Designing a nanobody against bacterial thioredoxin

The target is bacterial thioredoxin, a small protein that reduces disulfide bonds in other proteins. The binder is a nanobody of 122 residues.

Target sequence: MSQVASVGEGNFETEVVQASEVVVVDFWAEWCSPCKMLSPVLDKVASRYEGKLKVVKCNIDENNDIAAKYAIYSIPNLVFFRDGQVVNQAVGYMGEAQLAAKVDEVLES

Starting nanobody: QVQLQESGGGLVQAGDSLRLSCTTSGSISSFIAVGWFRQAPGEEREFGASIFHGGTTIYADSVKGRFTISRDNAKNTVYLQMNSLKAEDTAVYYCAAKELDWVVPNGDDPYWGQGTQVTVSS

Here is the predicted structure of the unmutated complex.
Amino acid sequence: MSQVASVGEGNFETEVVQASEVVVVDFWAEWCSPCKMLSPVLDKVASRYEGKLKVVKCNIDENNDIAAKYAIYSIPNLVFFRDGQVVNQAVGYMGEAQLAAKVDEVLES
Amino acid sequence: QVQLQESGGGLVQAGDSLRLSCTTSGSISSFIAVGWFRQAPGEEREFGASIFHGGTTIYADSVKGRFTISRDNAKNTVYLQMNSLKAEDTAVYYCAAKELDWVVPNGDDPYWGQGTQVTVSS
């Protein structure tokens, strides 16, 4: 069971742009096998960084305008937000150790 | 190994149109996305447009409304229709593709074509 909440046009502003913590948005699609492999990795990271990092997901097929706004030209695509601004990005699958290292880098910057 | 071949570049006048083609060595349906990037002399490679496996298209702001990406799965070809060309569109245009199938994470860069020159004179 995934604990990662979905965001889209109705709640992206409140859940991502206006969030007080750092937010990572997982841009994905149903047909994307590496996105599905990334999902359990993100569940672990969400649990590990509870209170420091907010993890959400955004389906690109359902949210074309958001995907275009952030120039999502490939998936899976992890975009990190701080204070409503993009501060980092990672494209492609990565394992928990790689992702945790990226999260630590973002939180320490 | 995926091979990408661009064609359709050339010298045109401002206001003209061109259609670029990118033919892939495998089935188009085997890719997460196929897209076009461009690089002007002395500048970094810049995203232009992409079409995803599911059909969603994404455009950079600088080309939105003027460029259209499309595909023909039967011909294993992705097209970039470029209308109302400007001198600022002068660049080498590269096709890029990323495979749909799961691969080892160390292969996270897309496959690139060799590029096709587009020159727009005023």

The site on the target includes loop residues W31, I60, D61 and I72 to I75, a helix carrying A67 and A68, and a stretch from A90 to M94. Numbering runs sequentially along each chain rather than following an antibody scheme. All structures and binding outcomes here come from computation, not experiment.

At the start, the nanobody's F52 lies against target W31, I60 and I72 to I75, while its framework residues F37 and F47 meet target Y73. Each candidate adds mutations to the incumbent, the best design so far, and is judged against it. Mutated positions always belong to the nanobody, and the residues they touch belong to thioredoxin.

We begin with A to L at position 33, T to E at 56 and I to D at 58. A33 grazes Y73, T56 hydrogen bonds to D61, and I58 rests on A67 and A68. Predicted binding is greatly reduced, and the model finds no convincing way to dock the candidate. Plausibly, the glutamate repels D61 and the aspartate suits the nonpolar helix face poorly.

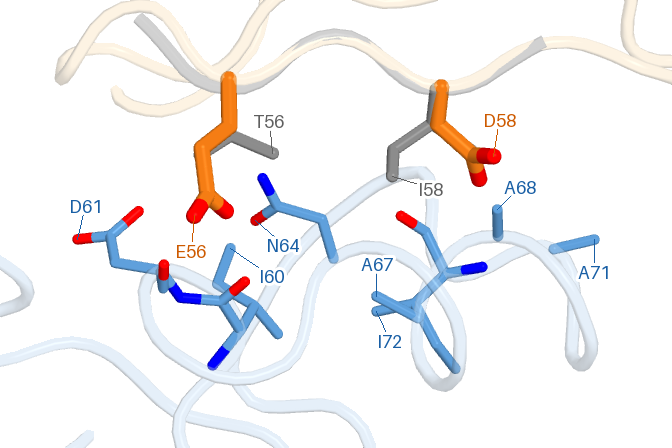
I to D at 58 and T to E at 56, overlaid on the earlier pose near target D61, A67 and A68, with old side chains gray, new ones orange and target residues blue. These views use one predicted model apiece and draw its polar contacts as dashes; the text follows the consensus of the predictions, so the two can differ.

The next candidate changes CDR3: K to E at position 98, V to T at 104 and P to F at 105. K98 brushes S74, V104 has no stable partner, and P105 lies against Y93. Predicted binding is improved, and this becomes the incumbent. E98 still only brushes S74, T104 skims Y93, and F105 lightly touches Y93 and Q98, while the nanobody's F52 loses I72. These faint contacts do not explain the gain.

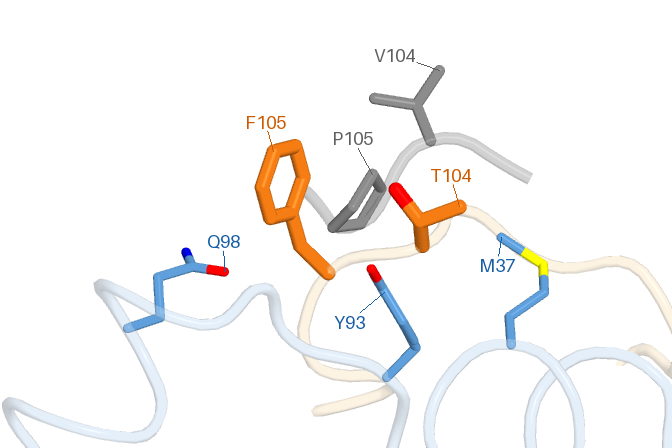
P to F at 105 and V to T at 104, beside target M37, Y93 and Q98.

Now take H to S at position 53, T to S at 104 and N to G at 106. H53 leans on W31, T104 skims Y93, and N106 has no lasting contact. The result is a predicted loss. G106 forms a backbone hydrogen bond with Y93, and the nanobody's A33 and E98 settle against S74. However, S53 hardly reaches W31 and the nanobody's L100 leaves it, so uncovering that tryptophan may outweigh the additions.

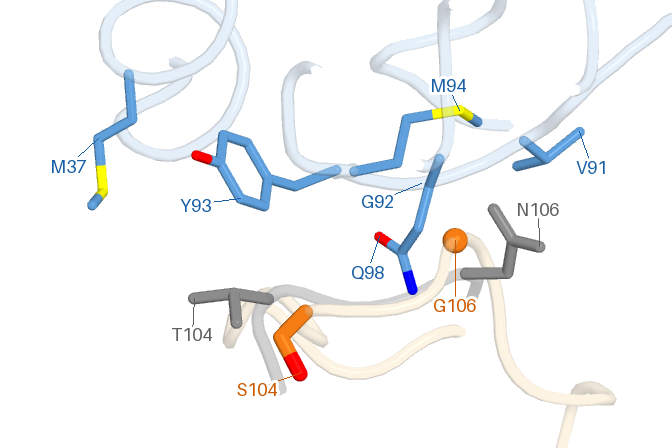
T to S at 104 and N to G at 106, near target G92, Y93 and M94.

Another candidate has I to H at position 32, S to R at 50 and N to I at 106. In the incumbent, I32 contacts W31 and I75, S50 touches Y73 and hydrogen bonds to its backbone, and N106 makes no regular contact. The set is predicted to be severely damaging, and no reliable complex emerges. Arginine may crowd Y73, and histidine brings polarity to a greasy spot.

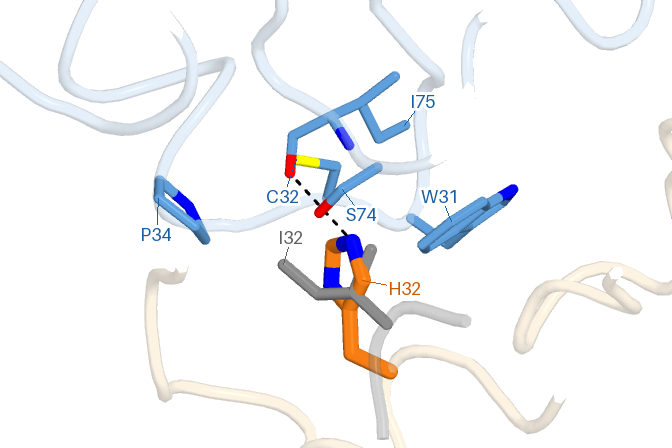
I to H at 32, near target W31, P34 and I75.

Next come I to K at position 32, Y to N at 59 and F to Y at 105. I32 sits on W31 and I75, Y59 grazes A68, and F105 lightly touches Y93 and Q98. Predicted binding is reduced. Yet K32 keeps W31 and hydrogen bonds to the backbone of I75, and Y105 lies along G92, Y93 and M94. The nanobody's S50 loses its bond to Y73. Partly burying a lysine may be costly, but the contacts leave the cause unsettled.

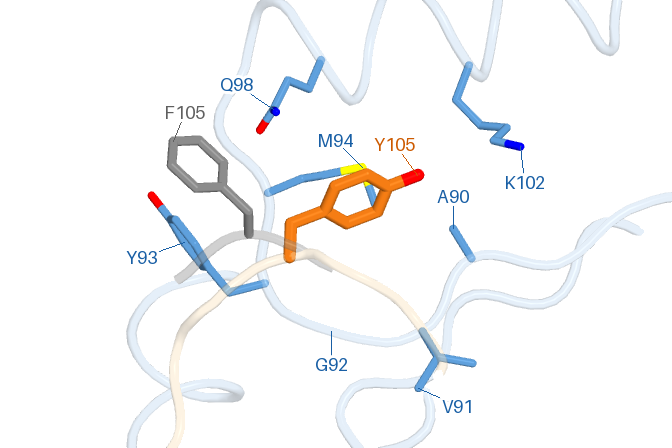
F to Y at 105, beside target G92, Y93 and M94.

In CDR2, consider F to G at position 52, H to L at 53 and I to L at 58. F52 spans W31, I60 and Y73 to I75, H53 meets W31, and I58 covers A67, A68 and I72. A large predicted loss follows, with no dependable pose. Removing the phenyl ring probably hollows out the middle of the interface.

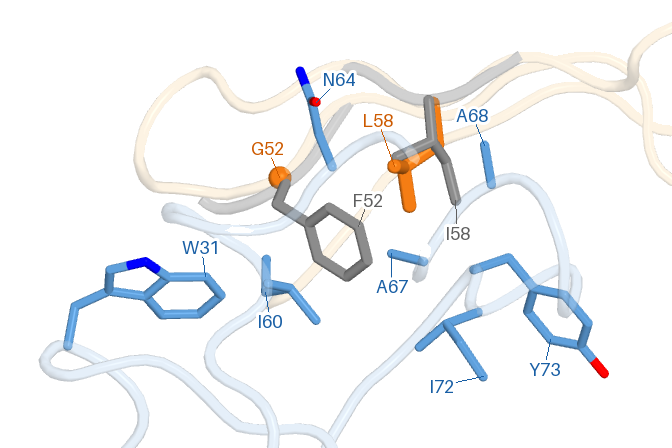
F to G at 52 and I to L at 58, overlaid on the earlier pose near target W31, I60, A67 and I72.

The following candidate carries F to T at position 52, I to F at 58 and N to L at 106. F52 holds the central patch between W31 and Y73, I58 rests on the helix, and N106 has no settled partner. Predicted binding is sharply reduced, and the docking is uncertain. Threonine likely cannot fill the ring's space, while phenylalanine may be too bulky against A67 and A68.

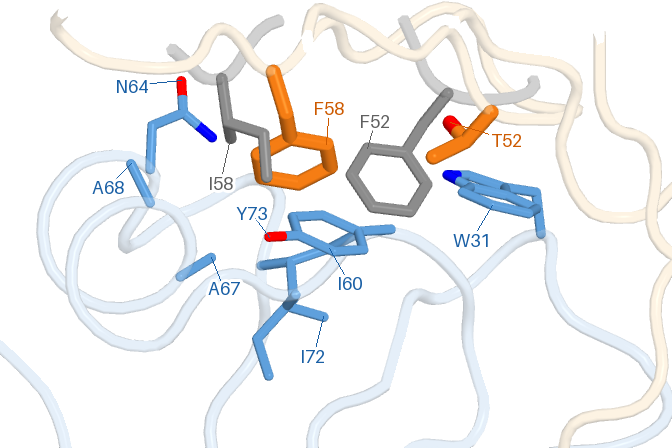
I to F at 58 and F to T at 52, among target W31, I60, A67, A68 and Y73.

We turn to H to Y at position 53, G to Y at 54 and L to I at 100. H53 and L100 both press on W31, which G54 just reaches. The predicted loss is large. Y54 now lies against W31, but Y53 and I100 make no stable target contact, and added packing on target S33 and S74 does not compensate. This suggests that W31 needs well-placed neighbours, not merely hydrophobic ones.

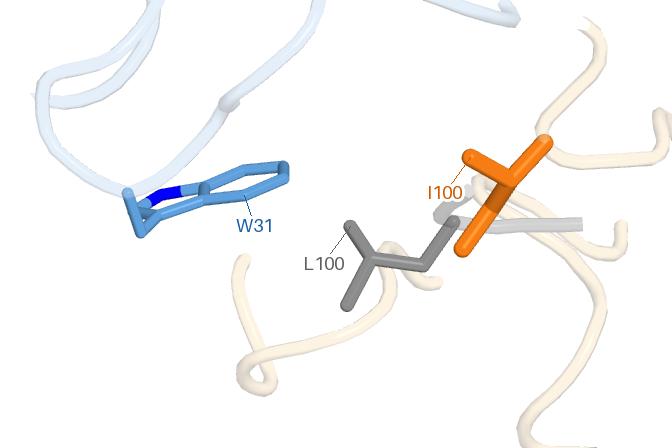
L to I at 100, with target W31.

Then come A to L at position 33, S to T at 50 and T to Y at 56. A33 grazes Y73, S50 bonds to that residue's backbone, and T56 bonds to D61. Together they are predicted to be highly damaging, leaving no trustworthy pose. All three add bulk, which may not fit, and tyrosine is unlikely to reproduce threonine's short reach to D61.

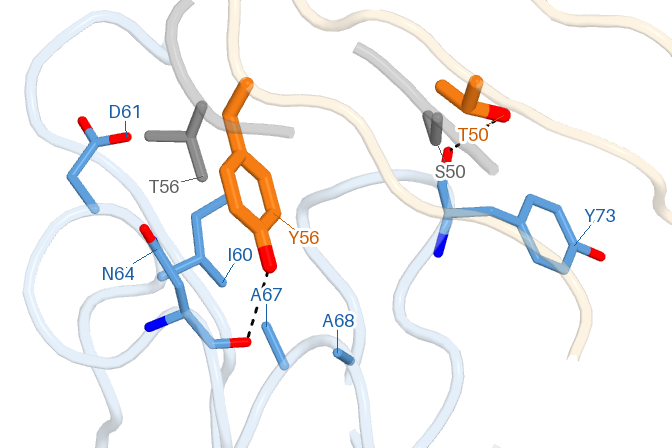
T to Y at 56 and S to T at 50, near target D61, N64 and Y73.

The next combination is H to G at position 53, G to R at 54 and I to A at 58. H53 lies on W31, G54 brushes it, and I58 covers A67, A68 and I72. Predicted binding is much reduced, and the model cannot place the nanobody with confidence. The two truncations probably strip packing from both W31 and the helix, and arginine may strain a turn suited to glycine.

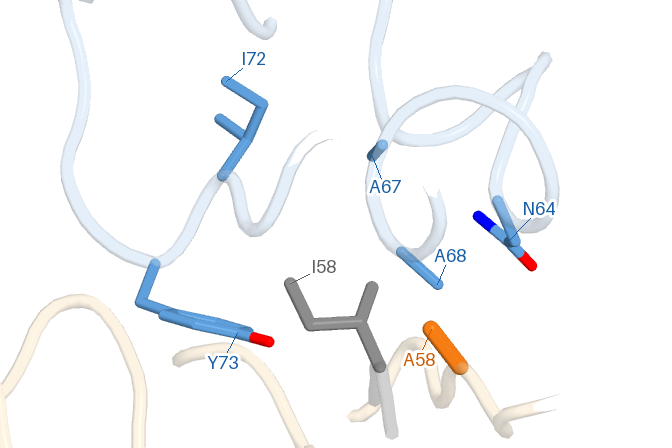
I to A at 58, near target A67, A68 and I72.

Now consider A to F at position 33, Y to K at 59 and F to Y at 105. The old residues make only glancing contacts: A33 with Y73, Y59 with A68, and F105 with Y93 and Q98. The set is predicted to be advantageous and becomes the incumbent. F33 lies against Y73 and S74, while K59 still only grazes A68. Y105 rests on A90 and M94, pairs its backbone with that of Y93, and hydrogen bonds to K102. The nanobody's F52 regains I72, although its S50 loses Y73.

Both new aromatic residues plausibly help by filling underused surface. Tyrosine at 105 also appeared in a candidate with a predicted loss, so it cannot take the credit alone.

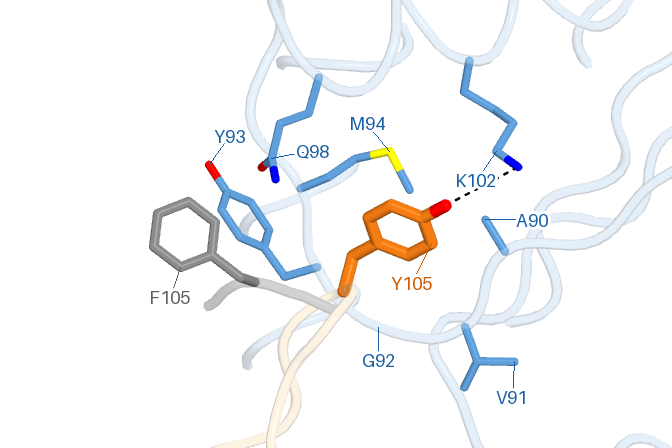
F to Y at 105, with target A90, Y93, M94 and K102.

On this background we try F to L at position 52, I to R at 58 and Y to F at 105. F52 fills the central patch, I58 covers A67, A68, A71 and I72, and Y105 engages A90, Y93, M94 and K102. There is a large predicted loss and no credible docking. An earlier incumbent carried phenylalanine at 105, so the smaller side chain at 52 and the charge at 58 are likelier causes.

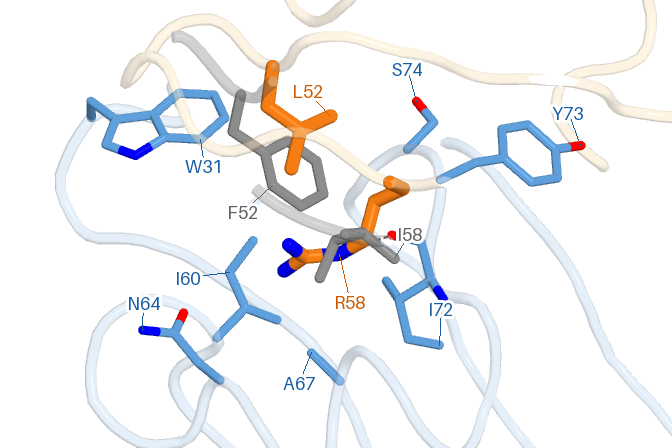
I to R at 58 and F to L at 52, near target W31, I60, A67 and I72.

Another candidate brings F to G at position 33, T to V at 104 and Y to P at 105. F33 sits on Y73 and S74, T104 skims V91 to Y93, and Y105 contacts A90, Y93, M94 and K102. Predicted binding is greatly reduced. G33 and V104 have no stable contacts, P105 only brushes Y93, and the nanobody's V103 loses a backbone hydrogen bond to Y93. Proline has no amide hydrogen to donate, which may hinder backbone pairing, and losing both rings likely costs packing.

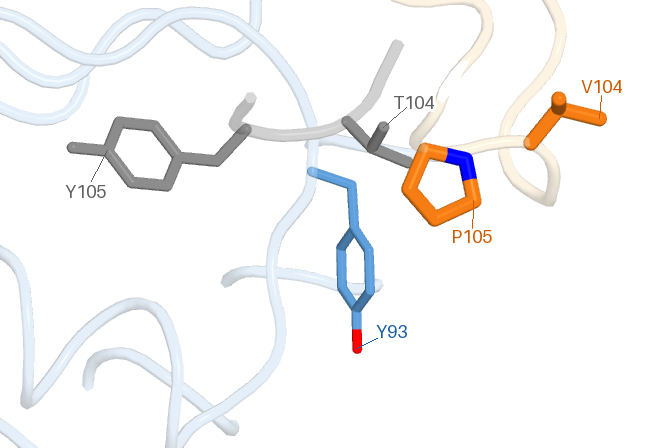
Y to P at 105 and T to V at 104, beside target Y93, with the old binder overlaid on the new pose.

Next are I to L at position 32, F to L at 33 and Y to R at 105. I32 touches W31 and I75, F33 touches Y73 and S74, and Y105 lies on A90 and M94 while bonding to Y93 and K102. These mutations are predicted to be very damaging, and no clear binding mode remains. Arginine may be repelled by K102, and leucine at 33 may fit less well than a flat ring.

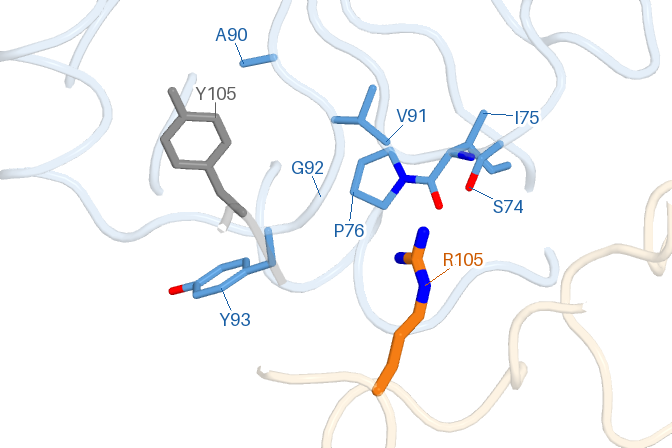
Y to R at 105, overlaid on the earlier pose near target A90, G92 and Y93.

We also examine F to L at position 33, T to S at 104 and Y to L at 105. F33 covers Y73 and S74, T104 skims V91 to Y93, and Y105 reaches from A90 and M94 to K102. The predicted loss is large, without a reliable pose. Leucine at 105 has no side-chain group to bond with K102. Every candidate with leucine at 33 docks poorly, hinting at a shape mismatch, though that mutation is never tested alone.

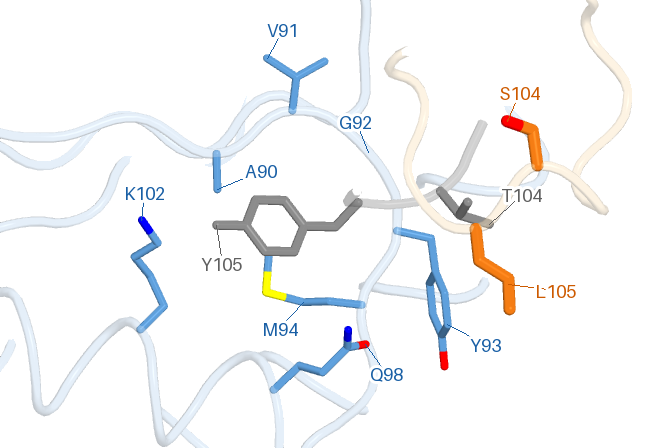
Y to L at 105 and T to S at 104, overlaid on the earlier pose near target Y93, M94 and K102.

Now take F to A at position 52, K to V at 59 and L to S at 100. F52 spans W31, I60 and I72 to I75, K59 grazes A68, and L100 leans on W31. Predicted binding is heavily reduced, and the model settles on no convincing complex. Shrinking both 52 and 100 probably removes much of the nonpolar cover around W31.

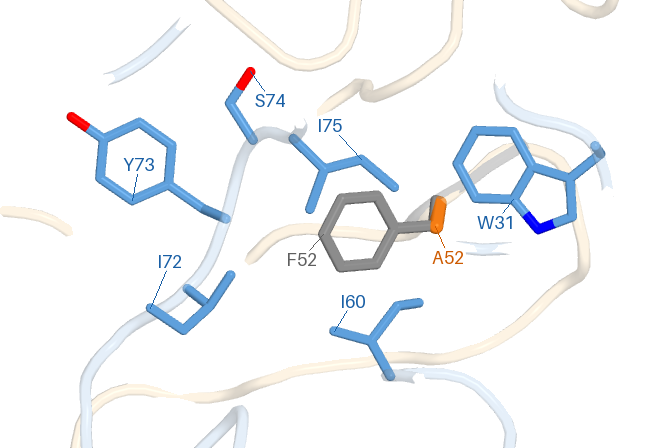
F to A at 52, overlaid on the earlier pose near target W31, I60, I72 and Y73.

The best design overall is the incumbent that differs from the start by F33, K59, E98, T104 and Y105. Its predicted binding is greatly improved over the starting nanobody, and its modelled interface is moderately confident.

Final sequence: QVQLQESGGGLVQAGDSLRLSCTTSGSISSFIFVGWFRQAPGEEREFGASIFHGGTTIKADSVKGRFTISRDNAKNTVYLQMNSLKAEDTAVYYCAAEELDWVTYNGDDPYWGQGTQVTVSS

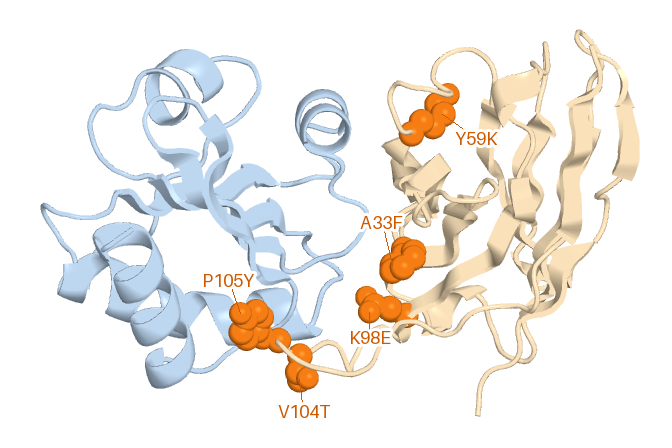
The whole final complex, with thioredoxin pale blue, the nanobody pale orange and side chains that differ from the start as orange spheres.

What does this target want? Since mutations always come in groups, preferences at single positions remain inferences. The predictions favor a phenylalanine at nanobody position 52, bridging target W31, I60 and I72 to I75, with I32, H53 and L100 completing the cover on W31. They favor nanobody F33, F37 and F47 around target Y73, and E98 hydrogen bonding to target S74.

Toward the target's helix, the predictions favor a small hydroxyl side chain at 56 to bond with D61, and isoleucine at 58 to cover A67, A68, A71 and I72. In CDR3, they favor backbone pairing of nanobody V103 and Y105 with target Y93, with that nanobody tyrosine also lying on target A90 and M94 and bonding to K102.

They disfavor smaller side chains at 52, leucine at 33, extra bulk at 50 or 56, and charged residues at 32 or 58. They also warn against giving up the packing on target W31 in exchange for new contacts elsewhere.